# Side-chain replacements in an antibody Fv directed at a DUF2795 protein

A lysine on a helix near the target's C-terminus was the most distinctive residue of the site, met in the starting design by acidic, aromatic and aliphatic side chains at once. The target was a DUF2795 domain-containing protein from *Paraburkholderia*, and the binder was an antibody Fv. All structures and binding outcomes described here were predicted rather than measured.

Target sequence: MAIVRIALKTQEKTHMSQHPAHSQDQRHPGQPNPADIQKALAGIDYPTTREKLAAKARQNHANTDIVDLIERLPDHNYDSPAAVSKQISRTQ

Starting design: VH: QVQLVQSGAEVRKPGASTKVSCKASGYTFTTLAIHWVRQAPGQGLEWMGIIYPDDGLTTYAQKLQGRVTMTRDTSTSTVYMELSSLRSEDTAVYYCARELDDETLFVFAMAYWGQGTLVTVSS VL: QSVLTQPSSVSGTPGQRVTISCSGSSSNTGSSGVNWYQQLPGTAPKLLIYGNNKRPSGVPDRFSGSKSGTSASLAISGLQSEDEADYYCAAGNIFRAAHVFGGGTKLTVL

Computed backbone of the complex, before any changes:
């Protein structure tokens, strides 16, 4: 006879970043490249607003994933790059 | 001039808690994030977490989740780090550090550091 | 495991140029700018380099940084005896505001 203690702890989130390879980057998972976000917002003047951030990103030809991320930010004034960085970090 | 002044050294028994303070001066307290970093004797730096003093938002290192709590008191420009269920391996110097004020996005550099607080956990 | 790999030690003689490597991944050095810290014995760390290659005010230009892909490097030219210290790289995931330090490199000036 055998006493078997089995701690069944199977907790592993399965993430599949695998998508069919297509020519358009906007179908990637919803975590844009940080360097692309920096390019998207290049030339923004502070203080700014969510609307102005989204407009700048479109002007700089940002992917729809980046524009979508910006449009999910809180709709208030952004007084500095640090304020934008904080909100991007917390929105994900 | 920016200064971060921490509370004094502590000795604690295993299972207890410690709460270290970090008083900031020389800038507008609510504008920049503060990190906590620890260093066990003879070891490297270990990031513990970040607090944003304007609204108290925090993110903790996954290893410490559930044992660490960071808070702030804007009326005294002070952040606090509390670590519970202490073990001997929590013996370390604990530092607070303020982020660099910079014009670019996503700068998480720790420009100003407190003097460090030694917390010793022994029976 | 989110680890930044540094050599445990490097050495040089006064006047030489030394480099310290920091190898990371897409989730850390590929996500954020790489920062470098100097820690002299018995002192708090000091920021040397941020955003891969920028120097904060007061850091001599003989300290420089670079990044290629997910690998970063700190270079110290004109090595001086007071450069003997521990050096840490750091990076993180900007979307989680999570950070990690490398294991540290002890620089010995011979």

Residues were numbered sequentially along each chain, not by an antibody scheme. The lysine, target Lys86, formed salt bridges with heavy-chain Asp54 and Asp55 and lay against heavy-chain Tyr52 and Leu57, all in CDR-H2. Nearby, heavy-chain Leu105 and Phe106 (CDR-H3) and light-chain Ile94 and Phe95 (CDR-L3) covered a largely nonpolar helical surface. Each variant was built on, and compared with, the best design so far.

## Heavy-chain p.Tyr52Trp + light-chain p.Phe95Leu

Two aromatic residues were replaced, and the predicted outcome was a decline in binding. Heavy-chain Tyr52 had rested on target Lys86, and light-chain Phe95 on target Gln31, Pro34, Ile37, Ile88 and Gln92. Leucine may have covered that patch less fully, but no reliable pose emerged and the two effects could not be separated.

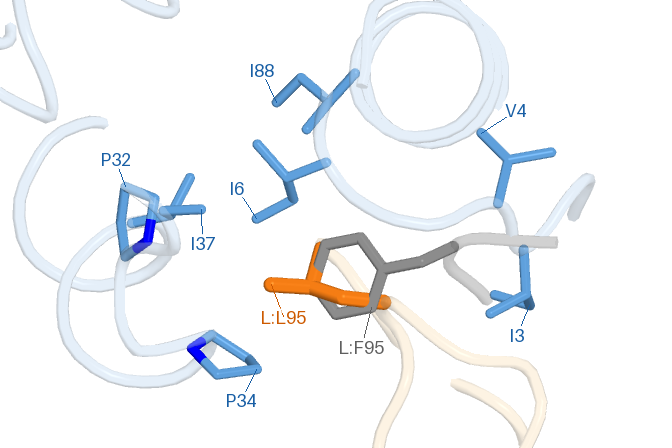
Light-chain p.Phe95Leu is shown near target Pro34, Ile37 and Ile88, with the old side chain gray, the new one orange and target residues blue. Throughout, dashed lines are the polar contacts of just the one model drawn; a bond that most other predictions lack is treated as absent in the text.

## Heavy-chain p.Tyr52Ile + p.Phe108Tyr

The computed verdict on this pair was strongly destabilizing for binding. It removed the ring beside target Lys86 and added a hydroxyl to heavy-chain Phe108, which had only grazed target Ser89. The variant could not be placed with confidence, and either replacement may have been responsible.

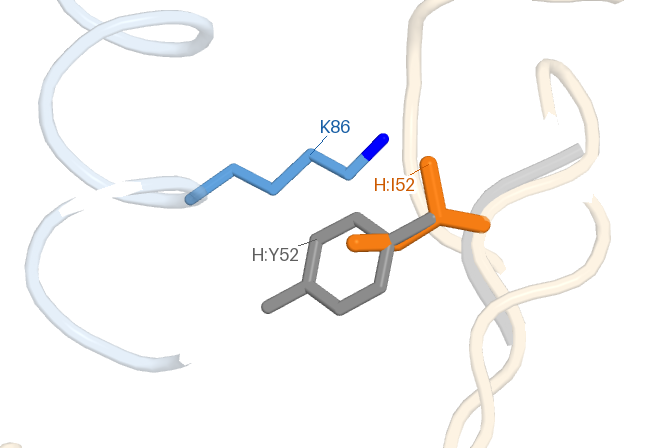
Heavy-chain p.Tyr52Ile is overlaid on the earlier pose beside target Lys86.

## Light-chain p.Phe95Thr

This replacement likely disfavored complex formation, according to the model. The new contacts were uncertain, but a short, polar threonine presumably could not span target Pro34, Ile37 and Ile88 as the phenyl ring had.

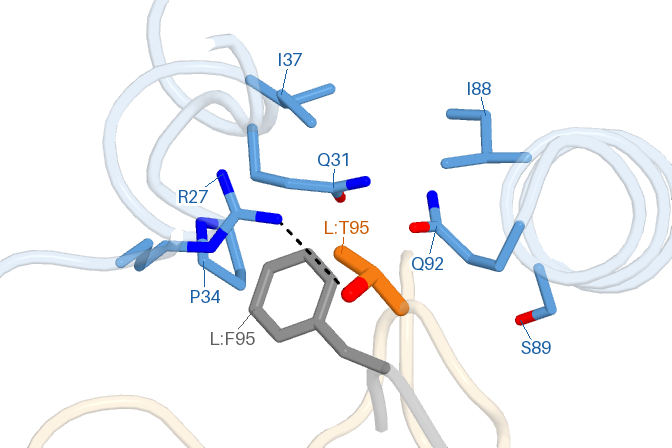
Light-chain p.Phe95Thr is shown with target Gln31, Pro34, Ile37 and Ile88.

## Heavy-chain p.Leu105Ala + p.Phe106Asn

When these replacements were tried, modelled binding dropped sharply. Heavy-chain Leu105 had nestled against target Gln38, Leu41, Pro81 and Val84, and heavy-chain Phe106 against target Pro34, Ile37, Gln38, Ser85 and Ile88. No dependable pose remained, plausibly because so much nonpolar bulk was lost at once.

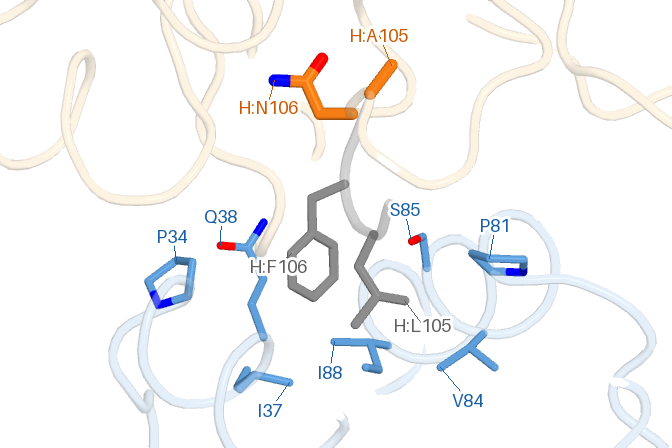
Heavy-chain p.Leu105Ala + p.Phe106Asn is overlaid on the earlier pose among target Ile37, Gln38, Val84 and Ile88.

## Light-chain p.Phe95Asn

The asparagine variant was dropped, as it was predicted to bind worse. Its geometry was unresolved, but the result matched that for threonine and suggested that the patch around target Ile37 and Ile88 preferred a large hydrophobic partner.

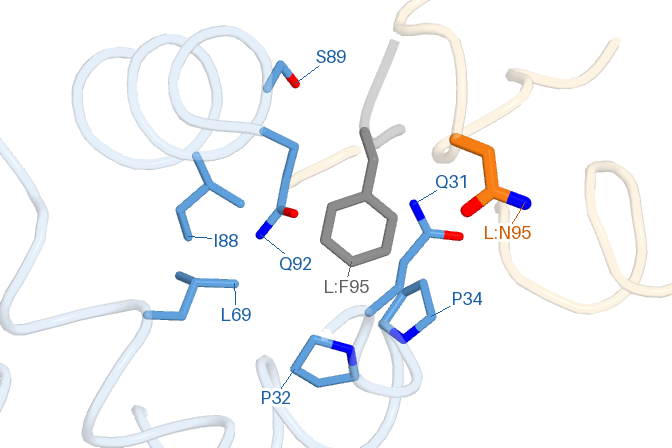
Light-chain p.Phe95Asn is superposed on the earlier pose near target Gln31, Pro34 and Ile88.

## Heavy-chain p.Phe106Asp + light-chain p.Ala97Gln

With these replacements, the modelled Fv appeared to bind far less tightly. Aspartate introduced a charge, costly to bury, where a ring had met target Ile37 and Ile88, while glutamine enlarged a residue that had just brushed target Ser89. Either could have contributed, and no trustworthy pose was obtained.

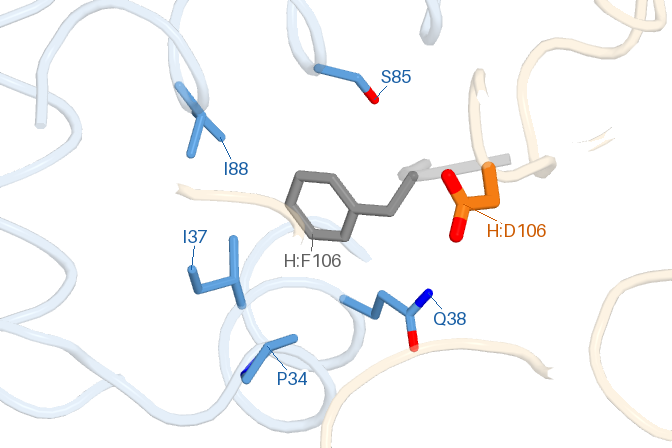
Heavy-chain p.Phe106Asp is laid over the earlier pose beside target Ile37, Ser85 and Ile88.

## Heavy-chain p.Tyr52Trp + p.Leu105Ile

Tryptophan was paired with an isomer of leucine, and the predicted outcome was a decline. Isoleucine branches closer to the backbone and may have fitted poorly between target Leu41 and Val84. The complex was too uncertain to confirm this or to exclude an effect of tryptophan near target Lys86.

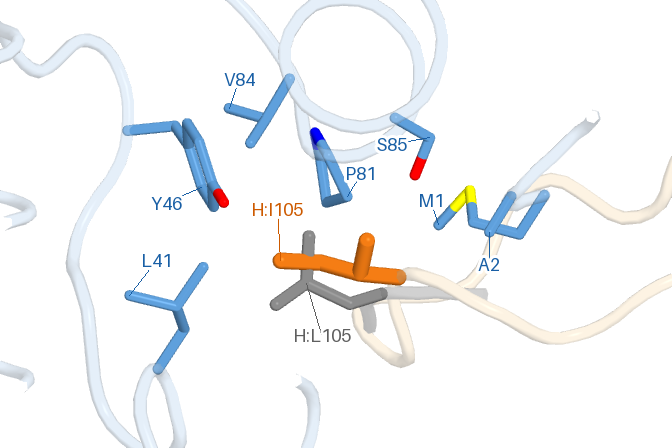
Heavy-chain p.Leu105Ile is shown with target Leu41, Tyr46, Pro81 and Val84.

## Heavy-chain p.Tyr52Val + light-chain p.Phe95Met

The computed verdict here was strongly destabilizing for binding. The rings facing target Lys86 and Ile37 were both lost, and the binding mode was undetermined. Valine, like isoleucine at heavy-chain position 52, accompanied a large loss, hinting at a preference for an aromatic residue, although neither was tested alone.

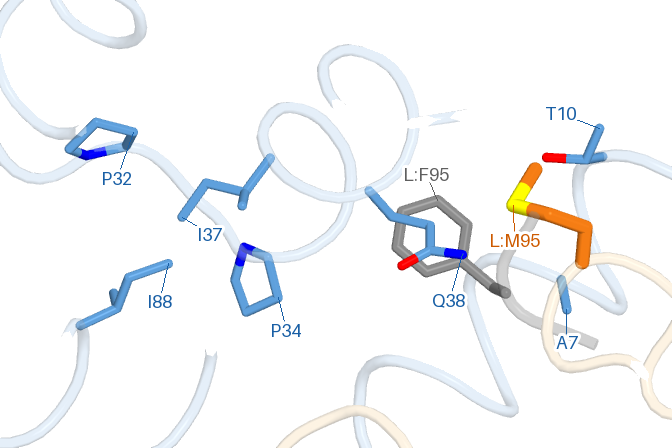
Light-chain p.Phe95Met is shown near target Pro32, Pro34, Ile37 and Ile88.

## Heavy-chain p.Tyr52Trp + p.Asp102Glu

This pair was predicted to favor complex formation and became the best design so far. Heavy-chain Trp52 reached target Arg90 as well as Lys86, as suits a broad ring beside long cationic side chains. Heavy-chain Asp102, in CDR-H3, had scarcely met target Pro81, whereas glutamate lay against target Ser80 and made a main-chain hydrogen bond with target Ala82.

Heavy-chain Thr59 and the backbone of Thr58 also gained hydrogen bonds to target Arg90, while light-chain Ile94 lost its backbone bond to target Ser89. Neither replacement could be credited alone.

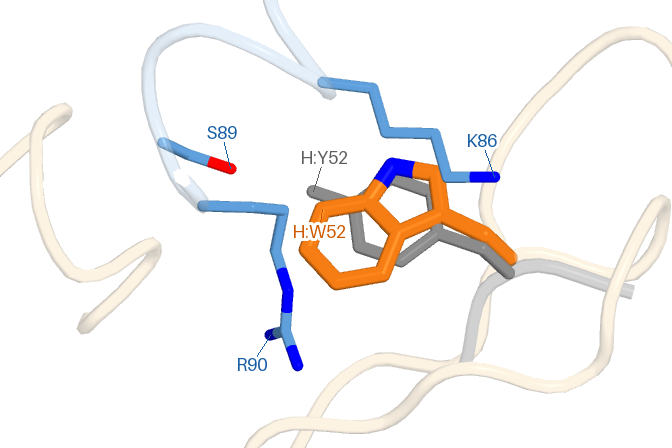
Heavy-chain p.Tyr52Trp is shown with target Lys86, Ser89 and Arg90.

## Heavy-chain p.Phe106Asn

When this replacement was tried alone, modelled binding fell steeply. No credible pose was found, and the likeliest cause was loss of the ring's packing against target Pro34, Ile37 and Ile88. That reading also fitted the earlier pairs containing asparagine or aspartate here.

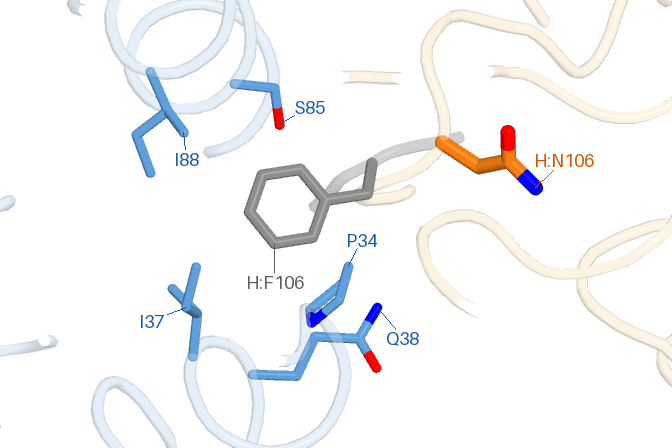
Heavy-chain p.Phe106Asn is overlaid on the earlier pose among target Pro34, Ile37, Ser85 and Ile88.

## Light-chain p.Ala97Arg

The arginine variant was discarded, with much worse predicted binding. The CDR-L3 alanine had made only glancing contact with target Ser89, and the new arrangement was unresolved. Crowding by the much larger side chain was a possible cause.

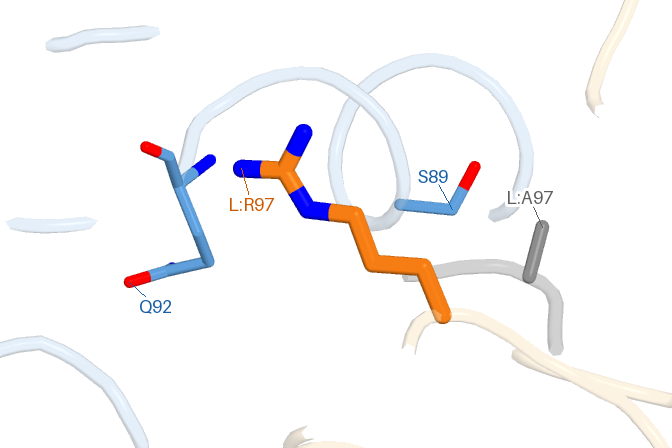
Light-chain p.Ala97Arg is superposed on the earlier pose beside target Ser89 and Gln92.

## Heavy-chain p.Asp54Trp + p.Leu105Met

With this pair, the Fv appeared to bind far less tightly in the model. Tryptophan could not preserve the salt bridge to target Lys86, and flexible methionine may have matched target Leu41 and Val84 less well than leucine. The pose was doubtful, and the effects were inseparable.

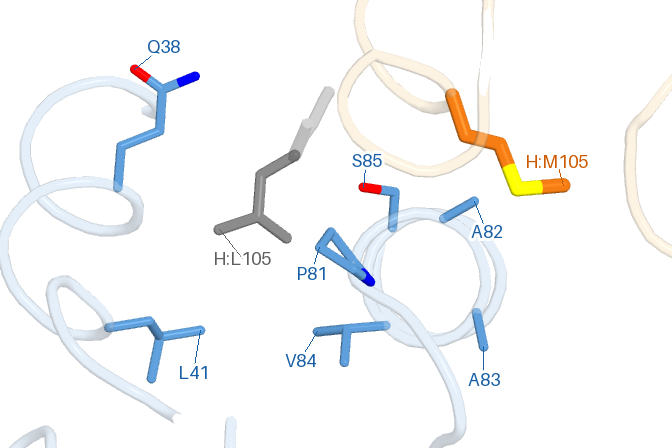
Heavy-chain p.Leu105Met is overlaid on the earlier pose among target Gln38, Leu41, Pro81 and Val84.

## Heavy-chain p.Thr59Ile

This CDR-H2 residue was replaced alone, and the predicted outcome was a large decline. Threonine had hydrogen-bonded to target Arg90, whereas isoleucine, which lacks a hydroxyl, merely skimmed target Ser89. The pose shifted, and heavy-chain Trp52 and Thr58 also lost their contacts with the arginine, suggesting that threonine had helped organize this network.

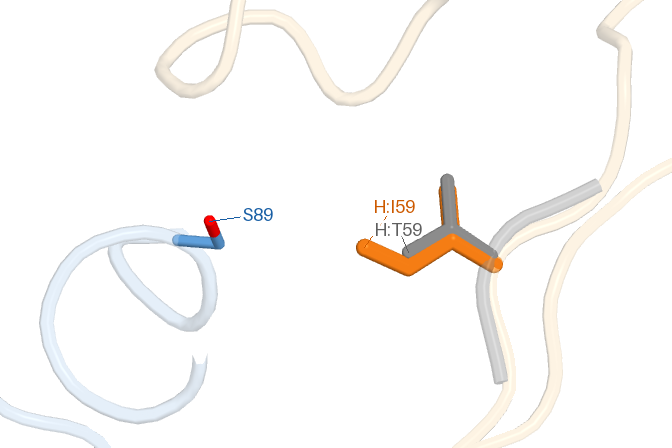
Heavy-chain p.Thr59Ile is shown beside target Ser89, with the old binder laid onto the new pose.

## Light-chain p.Arg96Thr

The computed verdict was stabilizing for binding, and the replacement was carried forward. Both arginine and threonine only brushed target Ser89, so direct contacts did not explain the gain. Light-chain Ile94, however, regained a backbone hydrogen bond with that serine, perhaps because CDR-L3 settled more closely.

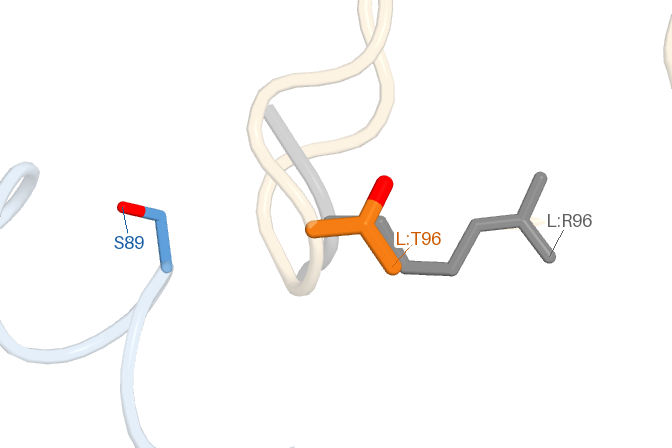
Light-chain p.Arg96Thr is shown beside target Ser89.

## Heavy-chain p.Leu57Asp + p.Glu103Met

This pair likely favored complex formation, by prediction, and became the best design so far. Aspartate turned a packing contact with target Arg90 into a salt bridge, and methionine settled on the nonpolar ring of target Pro81, which glutamate had hardly reached. Together these gains apparently outweighed the loss of the heavy-chain Glu102 contacts with target Ser80 and Ala82 and of the light-chain Ile94 bond to target Ser89.

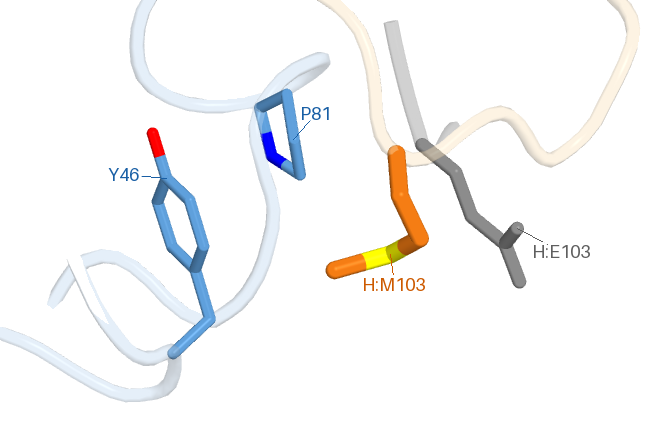
Heavy-chain p.Glu103Met is shown with target Tyr46 and Pro81.

## Heavy-chain p.Leu105Ile + light-chain p.Ser31Tyr

When these were tried, modelled binding dropped sharply. Isoleucine met target Pro81 and Ser85 but lost leucine's hold on target Gln38, Leu41 and Val84. In CDR-L1, serine had grazed target Pro34, whereas tyrosine lay against target Gln31 and hydrogen-bonded to it. The pose shifted, and several contacts were exchanged, with heavy-chain Asp54 losing its salt bridge to target Lys86. A poor isoleucine fit was again plausible, though tyrosine could also have displaced the Fv.

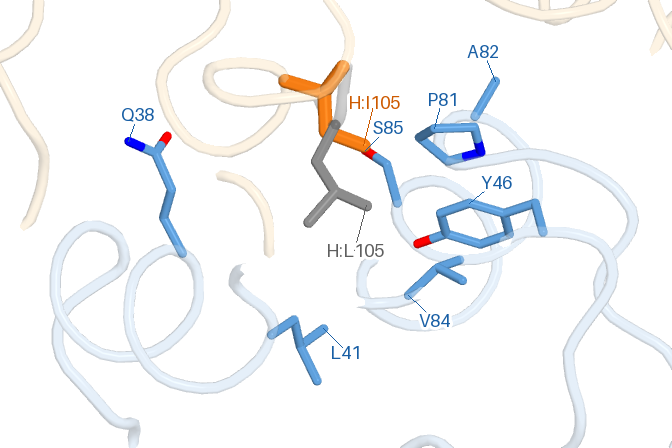
Heavy-chain p.Leu105Ile is shown with target Gln38, Leu41, Pro81, Val84 and Ser85.

## Heavy-chain p.Met103Glu + light-chain p.Ala98Thr

This variant was dropped, with far worse predicted binding. Glutamate gave up methionine's packing on target Pro81 and only skimmed that residue and target Tyr46. Light-chain position 98 had no consistent target contact before or after, making the lost packing the simpler explanation, although an indirect effect of threonine remained possible.

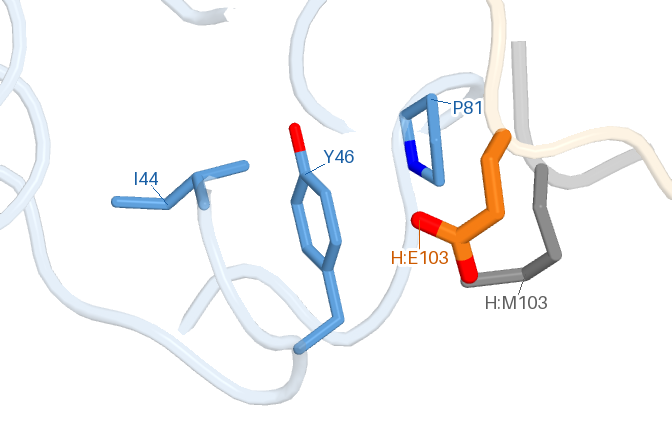
Heavy-chain p.Met103Glu is shown with target Ile44, Tyr46 and Pro81.

## Light-chain p.Ile94Gln + p.Ala97Glu

With these replacements, the modelled Fv appeared to bind much less tightly. Glutamine replaced a nonpolar partner of target Pro34, and glutamate added bulk and charge where alanine had lightly touched target Ser89 and Arg90. Either may have been costly, and the pose was unreliable.

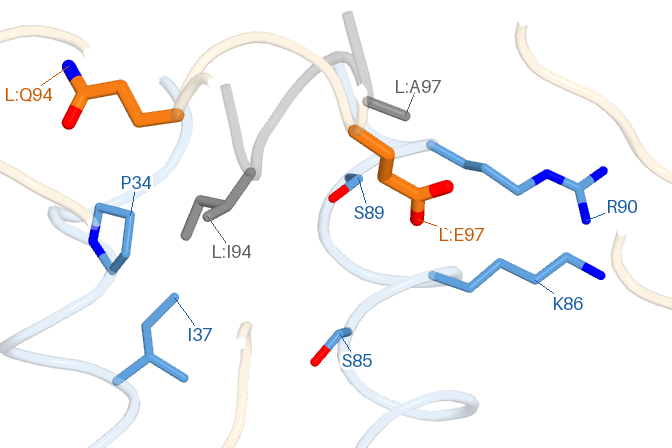
Light-chain p.Ile94Gln + p.Ala97Glu is shown with target Pro34, Ile37, Ser89 and Arg90.

## The final design and the preferences of the site

The best design overall carried heavy-chain p.Tyr52Trp + p.Leu57Asp + p.Asp102Glu + p.Glu103Met and light-chain p.Arg96Thr. It was predicted to bind far better than the start, with a confidently modelled interface.

Final design: VH: QVQLVQSGAEVRKPGASTKVSCKASGYTFTTLAIHWVRQAPGQGLEWMGIIWPDDGDTTYAQKLQGRVTMTRDTSTSTVYMELSSLRSEDTAVYYCARELDEMTLFVFAMAYWGQGTLVTVSS VL: QSVLTQPSSVSGTPGQRVTISCSGSSSNTGSSGVNWYQQLPGTAPKLLIYGNNKRPSGVPDRFSGSKSGTSASLAISGLQSEDEADYYCAAGNIFTAAHVFGGGTKLTVL

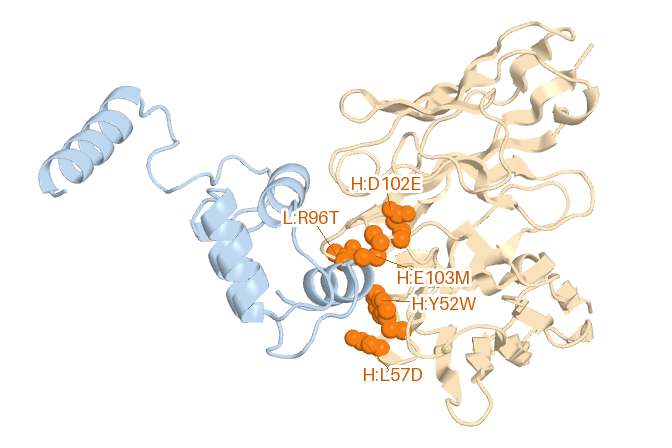
The final complex is shown with the target pale blue, the binder pale orange and side chains differing from the start as orange spheres.

On the nonpolar surface, the predictions favored phenylalanines at heavy-chain 106 and light-chain 95 against target Ile37 and Ile88, and leucine at heavy-chain 105 against target Leu41 and Val84. Hydrophobic heavy-chain Met103 and light-chain Ile94 covered target Pro81 and Pro34, respectively. Around target Lys86 and Arg90, they favored an aromatic ring at heavy-chain 52, aspartates at 54, 55 and 57, and a hydrogen-bonding threonine at 59. Beside target Ser89, the smaller residues fared best, threonine at light-chain 96 and alanine at 97.

The predictions disfavored polar replacements for those two phenylalanines, loss of the hydroxyl at heavy-chain 59 and added bulk at light-chain 97. They also argued against aliphatic residues at heavy-chain 52 and against reshaping heavy-chain Leu105, although that evidence came only from paired replacements.